# An antibody Fv against a PTS EIIA domain from Holdemania

The target was a PTS EIIA type-4 domain-containing protein from Holdemania, and the sequence used may be just one domain of it. The binding site combined a pair of helical stretches with neighbouring loops, presenting charged, polar and hydrophobic side chains.

Target sequence: MRYLIAGHGDYAQGVLNTLKFFKDDLNNVDLLPYNNDFEQQLQAYLDRRDPAEPLCVVTDLVGGSVNLEAMRQLQTRDFYLISGANISLLLEMLFSEVSDGAQIEEIVNAAKDQMVYVNAMMGARSE

Starting Fv: VH: QVQLQQSGGGLVQPGGSMKIFCAASGFDIKIYVIDWVRQSPEKGLEWVAEIKIPFDGLETYYAESVKGRFTITRDDSKSRMSLQMNSLRAEDTGIYYCSGGLDFLDYWGQGTTVTVSS VL: DIQLTQTPLSLPVSLGDQASISCRSSQSLVDSDGKNMLHWYLQKPGQSPKLLIYKASTRESGVPDRFSGSGSGTDFTLKISSVEAEDLGVYFCSQNVDLTTFGGGTKLEIK

Predicted complex (target, then binder):
Amino acid sequence: MRYLIAGHGDYAQGVLNTLKFFKDDLNNVDLLPYNNDFEQQLQAYLDRRDPAEPLCVVTDLVGGSVNLEAMRQLQTRDFYLISGANISLLLEMLFSEVSDGAQIEEIVNAAKDQMVYVNAMMGARSE
Amino acid sequence: QVQLQQSGGGLVQPGGSMKIFCAASGFDIKIYVIDWVRQSPEKGLEWVAEIKIPFDGLETYYAESVKGRFTITRDDSKSRMSLQMNSLRAEDTGIYYCSGGLDFLDYWGQGTTVTVSS
Amino acid sequence: DIQLTQTPLSLPVSLGDQASISCRSSQSLVDSDGKNMLHWYLQKPGQSPKLLIYKASTRESGVPDRFSGSGSGTDFTLKISSVEAEDLGVYFCSQNVDLTTFGGGTKLEIK
């Protein structure tokens, strides 16, 4: 599985830098920061990639400009698309041999449990 | 691919009412913003109404010329949308297109003619 | 209300000519992400409009390289480098920064 991380600002680089603390080999991770030419650059990336290698595109915000352009490309192209990923999701994707959308959906559903309000979990007094 | 198939339309007298329909196939319409656009020789292409997606709260917007007379609705479970047109006027005559897109007008139906004439 | 003004209204050409169509906006079409939300459509005779160029300069899938869009802010141009018979019809610009509006159209026709 190849991964393309796309997002505003330093999102893509920041995610990659974070993942490097946990996994040594990230040669299967590409970055595409949002910029004035993002739409053309995404099209070019998708045109030149190896179609035999499955692709998962990771975008920063559901419904944001990056996600909308990726969704537009998904209408005519074959890849997996996730958005709003936490670090737990991305680590599970990278350490697992993910091969289909059902596995991705299972991993996404499990990763939702890693977004917690810790004060409530510890039995802290309500605010 | 998304395909939009329109139905309804025809002749109606001034002050009358009509409902026109648009059905989507080939994709789940719930992620598409839905619009109606009409076309006439006098005014060219004129935006009429828009309805946002459920994720964004289904907000509706109307051109000033149709506010209070037209109602856009969507039924995502049936991949269908409609435009209810009341208090019709001669200037509402034209070809009505439904259009769908993620953030701008991308896919267009074939058009349906609405003629308001006495 | 953002007004779009297209010029020319009619553009007679010979096959193989370059064609250039202008769209001018009454207000800036730059959105919060810095993108020009100006789109170009072609309506062939008897058909509904079809998207050619979105966000000023990005070609839609399947649109030939002879089509290009340029411009920013309030002034935009669509160019056809070498007109073919299949390019004939009416070209519209559209914006969606504030609601949606359309230009008046430019008819590309054989002289």
């Amino acid at each position: 599985m190849r991964y393309l991380i796309a997002g505003h600002g330093d999102y893509a680089q920041g995610v990659l830098n974070t993942l490097k603390f946990f996994k040594d080999d990230l040669n299967n991770v590409d970055l595409l920061p949002y910029n004035n030419d993002f739409e053309q650059q995404l099209q070019a990336y998708l045109d030149r990639r190896d179609p035999a290698e499955p692709l998962c595109v990771v975008t920063d915000l559901v419904g944001g400009s990056v996600n909308l352009e990726a969704m537009r490309q998904l209408q005519t192209r074959d890849f997996y698309l996730i958005s709003g990923a936490n670090i737990s999701l991305l680590l599970e994707m990278l350490f697992s041999e993910v091969s289909d959308g059902a596995q991705i959906e299972e991993i996404v559903n499990a990763a939702k449990d890693q977004m917690v309000y810790v004060n409530a979990m510890m039995g802290a007094r309500s605010e | 691919q998304v395909q939009l198939q329109q139905s309804g339309g025809g002749l109606v007298q001034p002050g009358g009412s009509m409902k026109i329909f648009c059905a989507a196939s080939g994709f789940d319409i719930k992620i598409y913003v839905i619009d109606w656009v009409r076309q006439s020789p006098e005014k060219g292409l004129e935006w009429v109404a828009e309805i946002k997606i459920p994720f964004d709260g289904l907000e509706t917007y109307y051109a000033e010329s149709v506010k209070g007379r037209f109602t856009i609705t969507r039924d995502d479970s049936k991949s269908r949308m409609s435009l209810q047109m009341n208090s019709l006027r001669a200037e509402d005559t034209g070809i009505y297109y439904c259009s769908g897109g993620l953030d701008f007008l991308d896919y267009w139906g074939q058009g349906t003619t609405v003629t308001v004439s006495s | 209300d953002i007004q779009l003004t297209q010029t020319p209204l009619s553009l007679p050409v010979s096959l193989g000519d370059q064609a250039s169509i202008s769209c001018r906006s009454s207000q800036s079409l730059v959105d919060s992400d810095g993108k020009n939300m100006l789109h170009w459509y072609l309506q062939k005779p008897g058909q509904s409009p079809k998207l050619l160029i979105y966000k000023a300069s990005t070609r839609e899938s399947g649109v030939p390289d002879r089509f290009s869009g340029s411009g920013s802010g309030t002034d935009f141009t669509l160019k056809i480098s070498s007109v073919e018979a299949e390019d004939l019809g009416v070209y519209f610009c559209s914006q969606n920064v504030d609601l949606t509006t359309f230009g008046g159209g430019t008819k590309l026709e054989i002289k």

All structures and binding changes here came from a computational model judging predicted interfaces, and none was measured. Numbering runs sequentially along each chain. Binder residues are labelled heavy or light, and unlabelled residues belong to the target. Each mutant was made from, and compared with, the best design so far, called the incumbent.

## The rim at Q75, Q40 and V62

The first mutant was heavy Y107R with light S57D. Heavy Y107 had packed against Q75 and hydrogen-bonded to it, while light S57 had hydrogen-bonded to Q40. Following these swaps, the binder was predicted to bind about as strongly as before, so the starting design remained the incumbent. The arginine only grazed Q75, and the aspartate kept the Q40 bond, suggesting some tolerance at both positions.

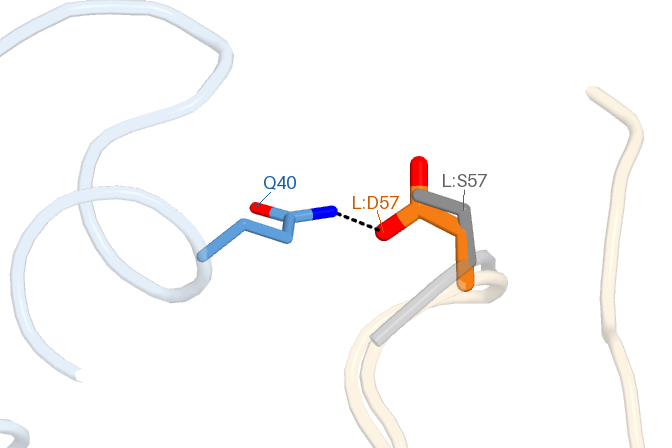
Light S57D beside Q40, with the old side chain gray, the new one orange and target residues blue, as in every close-up. Throughout, dashed lines are the polar contacts of just the one model drawn; only those that persist from model to model count as bonds in the text.

Heavy Y107F, paired with light R59K, removed the hydroxyl from the tyrosine at Q75 and replaced an arginine that had just brushed Q43. This variant was expected to bind about as strongly, and was not kept. The phenylalanine made no lasting contact, and the lysine stayed marginal. The tyrosine's hold on Q75 appeared dispensable.

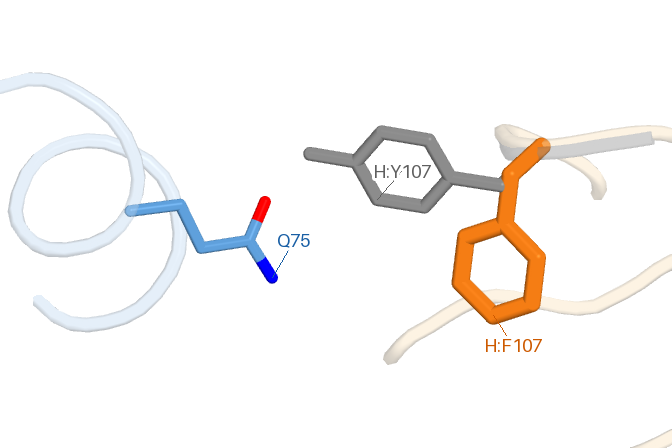
Heavy Y107F beside Q75.

Heavy F55V with light E60D shortened a residue lying against V62 and another salt-bridged to R72. Introduced into the binder, they left predicted affinity roughly conserved, and the incumbent stayed. The aspartate still reached R72, but the valine lost V62, and heavy I31 slipped off M71. Those hydrophobic contacts seemed to contribute little here.

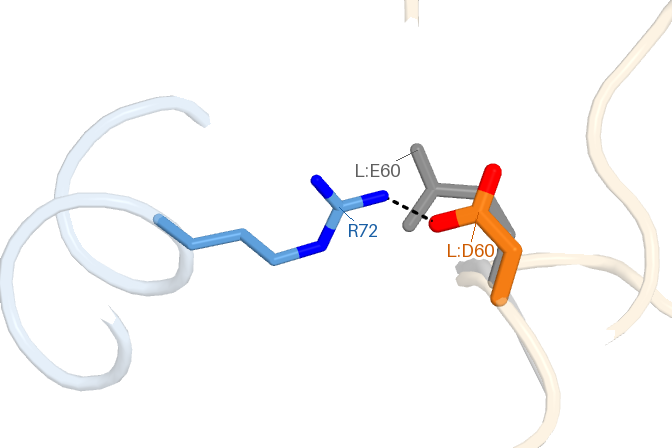
Light E60D beside R72.

## CDR-H3 and the surrounding loops

Next came heavy D103S with light D33Y. Heavy D103 had rested on L68, while light D33 had packed on Y34 and hydrogen-bonded to S65. Following these swaps, predicted binding was far weaker, and both were dropped. The model could not place the binder reliably, leaving no contacts to interpret. A bulky ring may have crowded the Y34 region, though losing either acid could also have mattered.

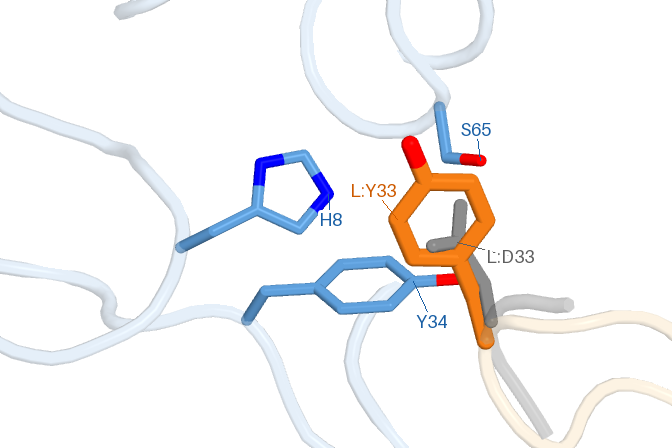
Light D33Y beside H8, Y34 and S65.

Heavy F104Q with light S57Q replaced a ring lying on R72 and the serine bonded to Q40. The variant was predicted to bind about as well, and the incumbent was unchanged. Heavy Q104 scarcely met R72, whereas light Q57 packed on Q40 and hydrogen-bonded to it, D37 and the N36 backbone. A gain on one chain may have offset a loss on the other.

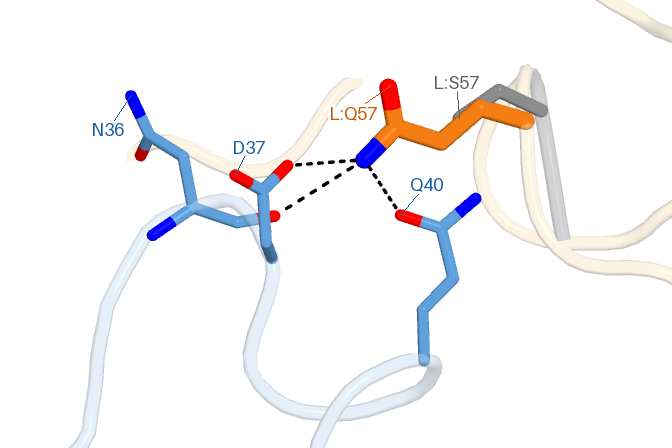
Light S57Q beside N36, D37 and Q40.

Heavy F55D with light R59T altered the V62 contact and the faint touch on Q43. Together they gave a severely compromised predicted affinity and were discarded. No trustworthy pose emerged. Since valine had been tolerated at heavy 55, a charge near hydrophobic V62 was a more plausible problem than loss of the ring, but the threonine could not be excluded.

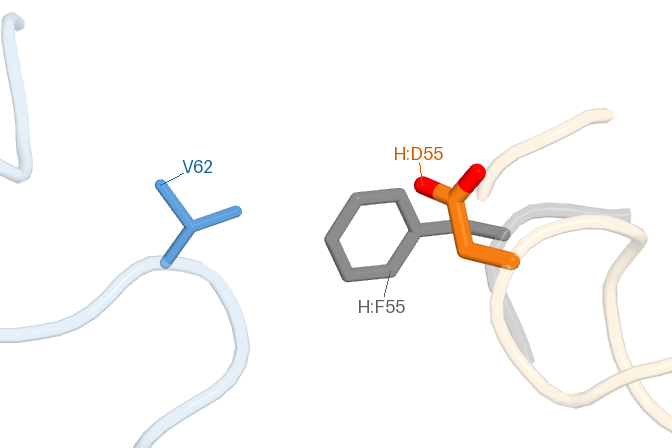
Heavy F55D beside V62, with the variant laid onto the earlier design's pose.

Heavy I31E/D106E changed an isoleucine packed on M71 and an aspartate salt-bridged to R72. Following these swaps, the binder was expected to bind more weakly, and the incumbent stood. The pose was again uncertain. Placing a carboxylate against methionine seemed the likelier cost, as the other swap preserved its charge.

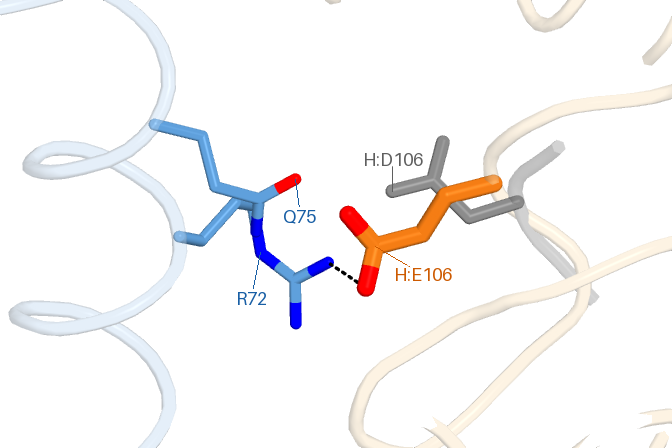
Heavy D106E beside R72 and Q75.

Light S57N/R59K revisited the hydrogen bond to Q40 and the slight contact with Q43. This variant was computed to bind about as strongly as the incumbent and did not replace it. The asparagine retained the Q40 bond, and light K59 made a backbone hydrogen bond with Q43. Such similar chemistry apparently changed little.

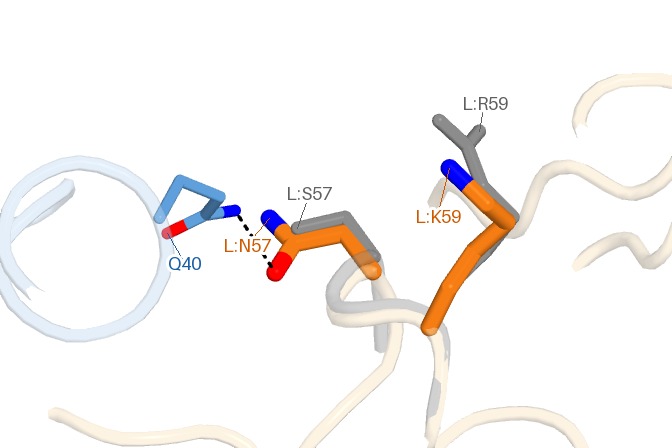
Light S57N/R59K, with Q40 drawn from the target.

## Around R72, D37 and Y34

Heavy D106E with light S57R lengthened both the acid paired with R72 and the side chain bonded to Q40. Introduced into the binder, they improved predicted affinity, and this mutant became the incumbent. Heavy E106 kept the salt bridge and also packed along R72. Light R57 traded Q40 for a salt bridge to D37 and a hydrogen bond to the N36 backbone.

The charges around R72 also rearranged: heavy D103 gained a salt bridge to it, light E60 lost its own, and the positive light K55 ended up close by. Longer reach and complementary charge plausibly helped, although neither swap was tested alone. The result also pointed to heavy I31E as the liability in the earlier pairing.

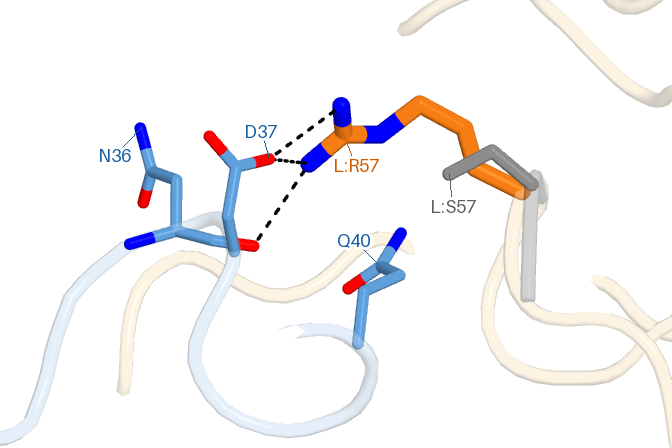
Light S57R beside N36, D37 and Q40.

Heavy I31V with light D33E trimmed the residue on M71 and extended the acid that lay against Y34 and S65, hydrogen-bonded to the latter. Following these swaps, predicted binding was stronger, and both were carried forward. The valine still covered M71, and heavy L102 gained packing on L68. The glutamate hydrogen-bonded to H8, Y34 and S65 while still packing on Y34. Its extra methylene probably brought the carboxylate within reach of these polar groups, though the valine may have shared the credit.

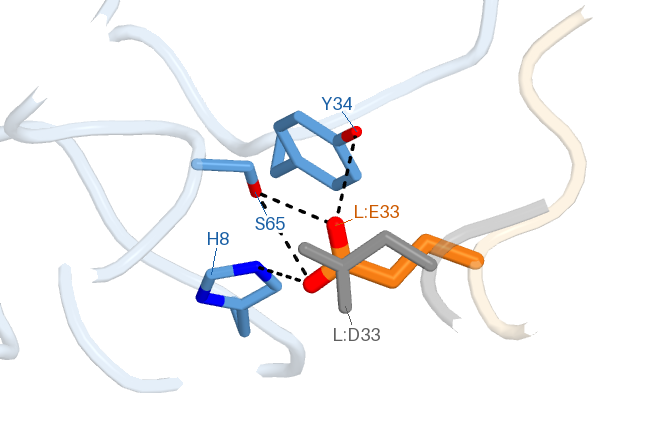
Light D33E beside H8, Y34 and S65.

## The helical faces at L68 and E39

Heavy L102T with light T58N replaced a leucine nestled against L68, M71 and R72, and a threonine resting on E39. The variant was predicted to bind less strongly and was set aside. Heavy T102 retained only M71, while the asparagine still lay on E39. The shorter, more polar threonine likely left this largely hydrophobic patch underfilled.

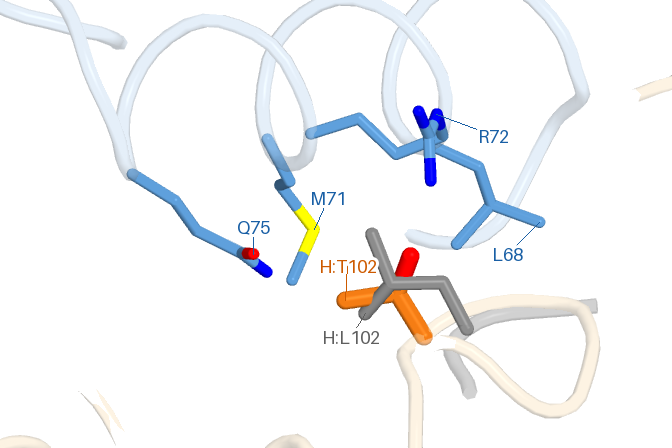
Heavy L102T beside L68, M71, R72 and Q75.

Heavy Y107H with light T58V changed the tyrosine at Q75 and the threonine on E39. The pair gave an improved predicted affinity and made the new incumbent. The histidine kept a hydrogen bond to Q75, and the valine packed against both E39 and Q40, although light Y54 lost its bond to Q43. Exchanging a hydroxyl for a methyl may have suited the aliphatic stems of E39 and Q40, but the histidine's share could not be separated.

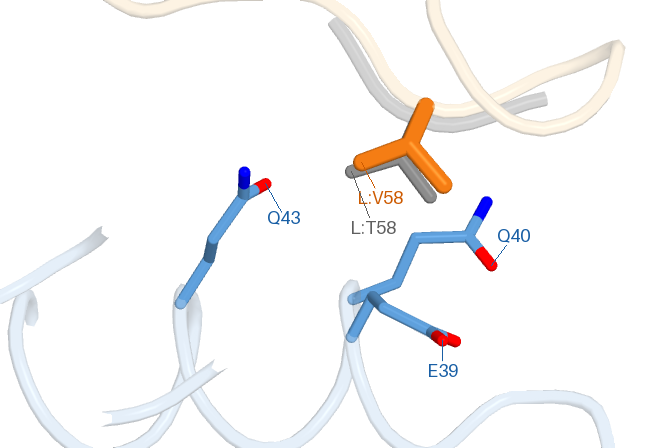
Light T58V beside E39, Q40 and Q43.

Heavy D103Y came with light Y54T. The aspartate had touched L68 and salt-bridged R72, while the framework tyrosine had packed on E69 and R72 and hydrogen-bonded to E69. Following these swaps, modelled binding was weaker, so neither was kept. Light T54 hardly reached R72. Heavy Y103 packed on L68 and R72 and bonded to E69, light E60 regained R72, and heavy E106 bonded to Q75. These gains apparently did not repay the lost aspartate bridge and framework ring.

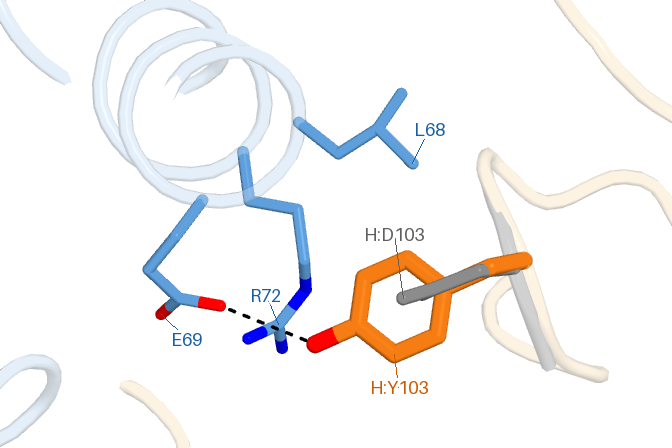
Heavy D103Y beside L68, E69 and R72.

Heavy F104R with light K35W replaced the ring on R72 and a lysine that had packed on Y34, bonded to the N35 and N36 backbone and salt-bridged E39. The variant was expected to bind far less strongly, and the incumbent remained. Without a dependable pose, the cause could only be inferred. Tryptophan could not reproduce the lysine's charged network, and the arginine may have repelled R72.

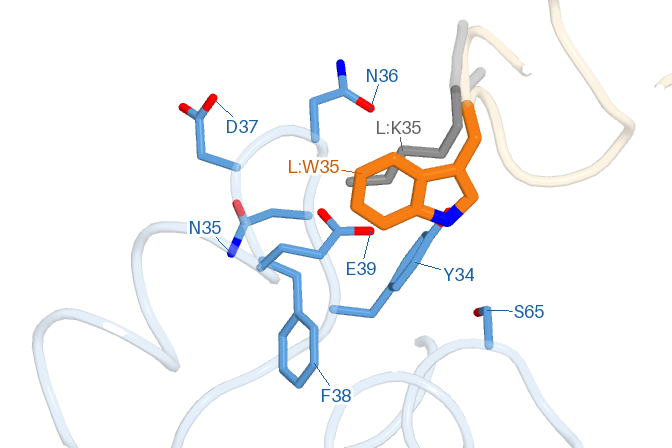
Light K35W beside Y34, N35, N36, D37, F38, E39 and S65.

Heavy L58G/H107S shrank a leucine with no persistent target contact and the histidine bonded to Q75. Predicted affinity was about conserved, and the swaps were not adopted. Neither new residue held the target, but heavy F27 settled against Q75 and light Y54 regained Q43. Once more, a contact from heavy 107 looked optional.

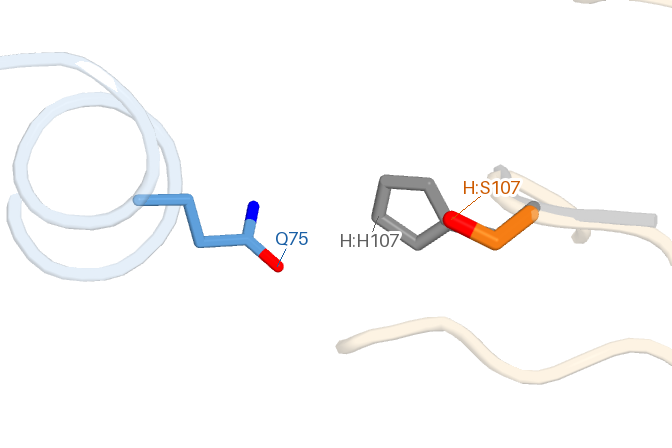
Heavy H107S beside Q75.

Heavy L102M with light V58Y altered the leucine on L68, M71 and R72 and the valine on E39 and Q40. Following these swaps, the binder was predicted to bind far more weakly, and both were rejected. The methionine exchanged L68 for Q75. The tyrosine kept the valine's packing and added hydrogen bonds to E39 and the N36 backbone, while light K55 stopped packing on E39. Losing L68 echoed the threonine mutant, but the contacts did not explain so large a drop.

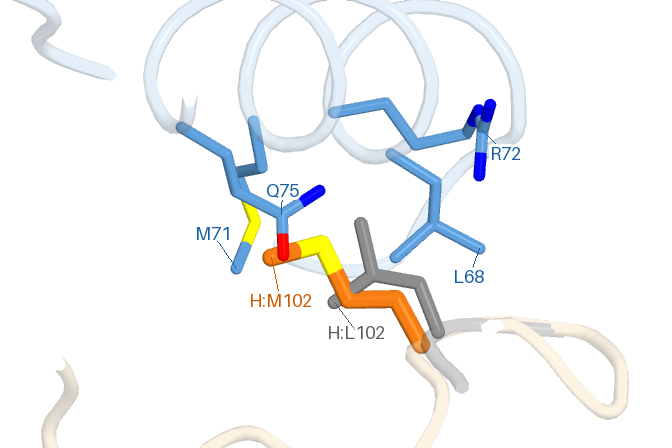
Heavy L102M beside L68, M71, R72 and Q75.

## The whole interface

The best design carried heavy I31V/D106E/Y107H and light D33E/S57R/T58V. It was predicted to bind far better than the starting Fv, with a confidently modelled interface.

Final Fv: VH: QVQLQQSGGGLVQPGGSMKIFCAASGFDIKVYVIDWVRQSPEKGLEWVAEIKIPFDGLETYYAESVKGRFTITRDDSKSRMSLQMNSLRAEDTGIYYCSGGLDFLEHWGQGTTVTVSS VL: DIQLTQTPLSLPVSLGDQASISCRSSQSLVDSEGKNMLHWYLQKPGQSPKLLIYKARVRESGVPDRFSGSGSGTDFTLKISSVEAEDLGVYFCSQNVDLTTFGGGTKLEIK

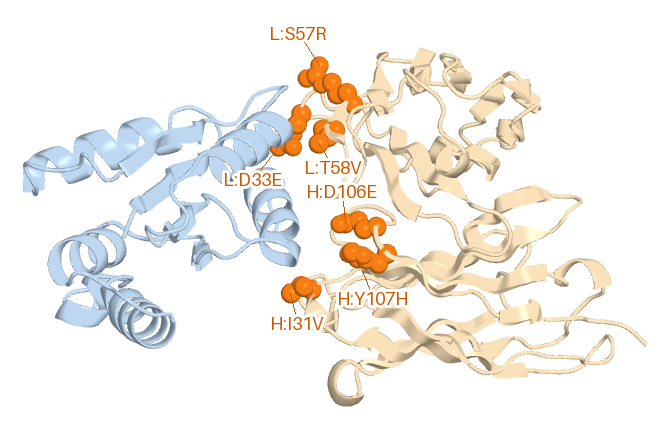
The whole final complex, with the target pale blue, the binder pale orange and side chains that differ from the start as orange spheres.

Because swaps came in pairs, preferences at single positions remained inferences. Around R72, the predictions favored acids at heavy 103 and 106, with heavy F104 and light Y54 packed alongside. The adjoining L68 and M71 patch suited leucine at heavy 102 and a small hydrophobic residue at heavy 31.

On the light chain, they favored lysines at 35 and 55 facing E39, arginine at 57 reaching D37, and a compact valine at 58. Glutamate at light 33 suited the polar cluster of H8, Y34 and S65. Heavy 107 was permissive.

The predictions argued against acids beside M71 or V62, positive charge at heavy 104, large aromatics at light 33, 35 or 58, and giving up heavy L102 or light Y54, even when a mutant offered new hydrogen bonds in return.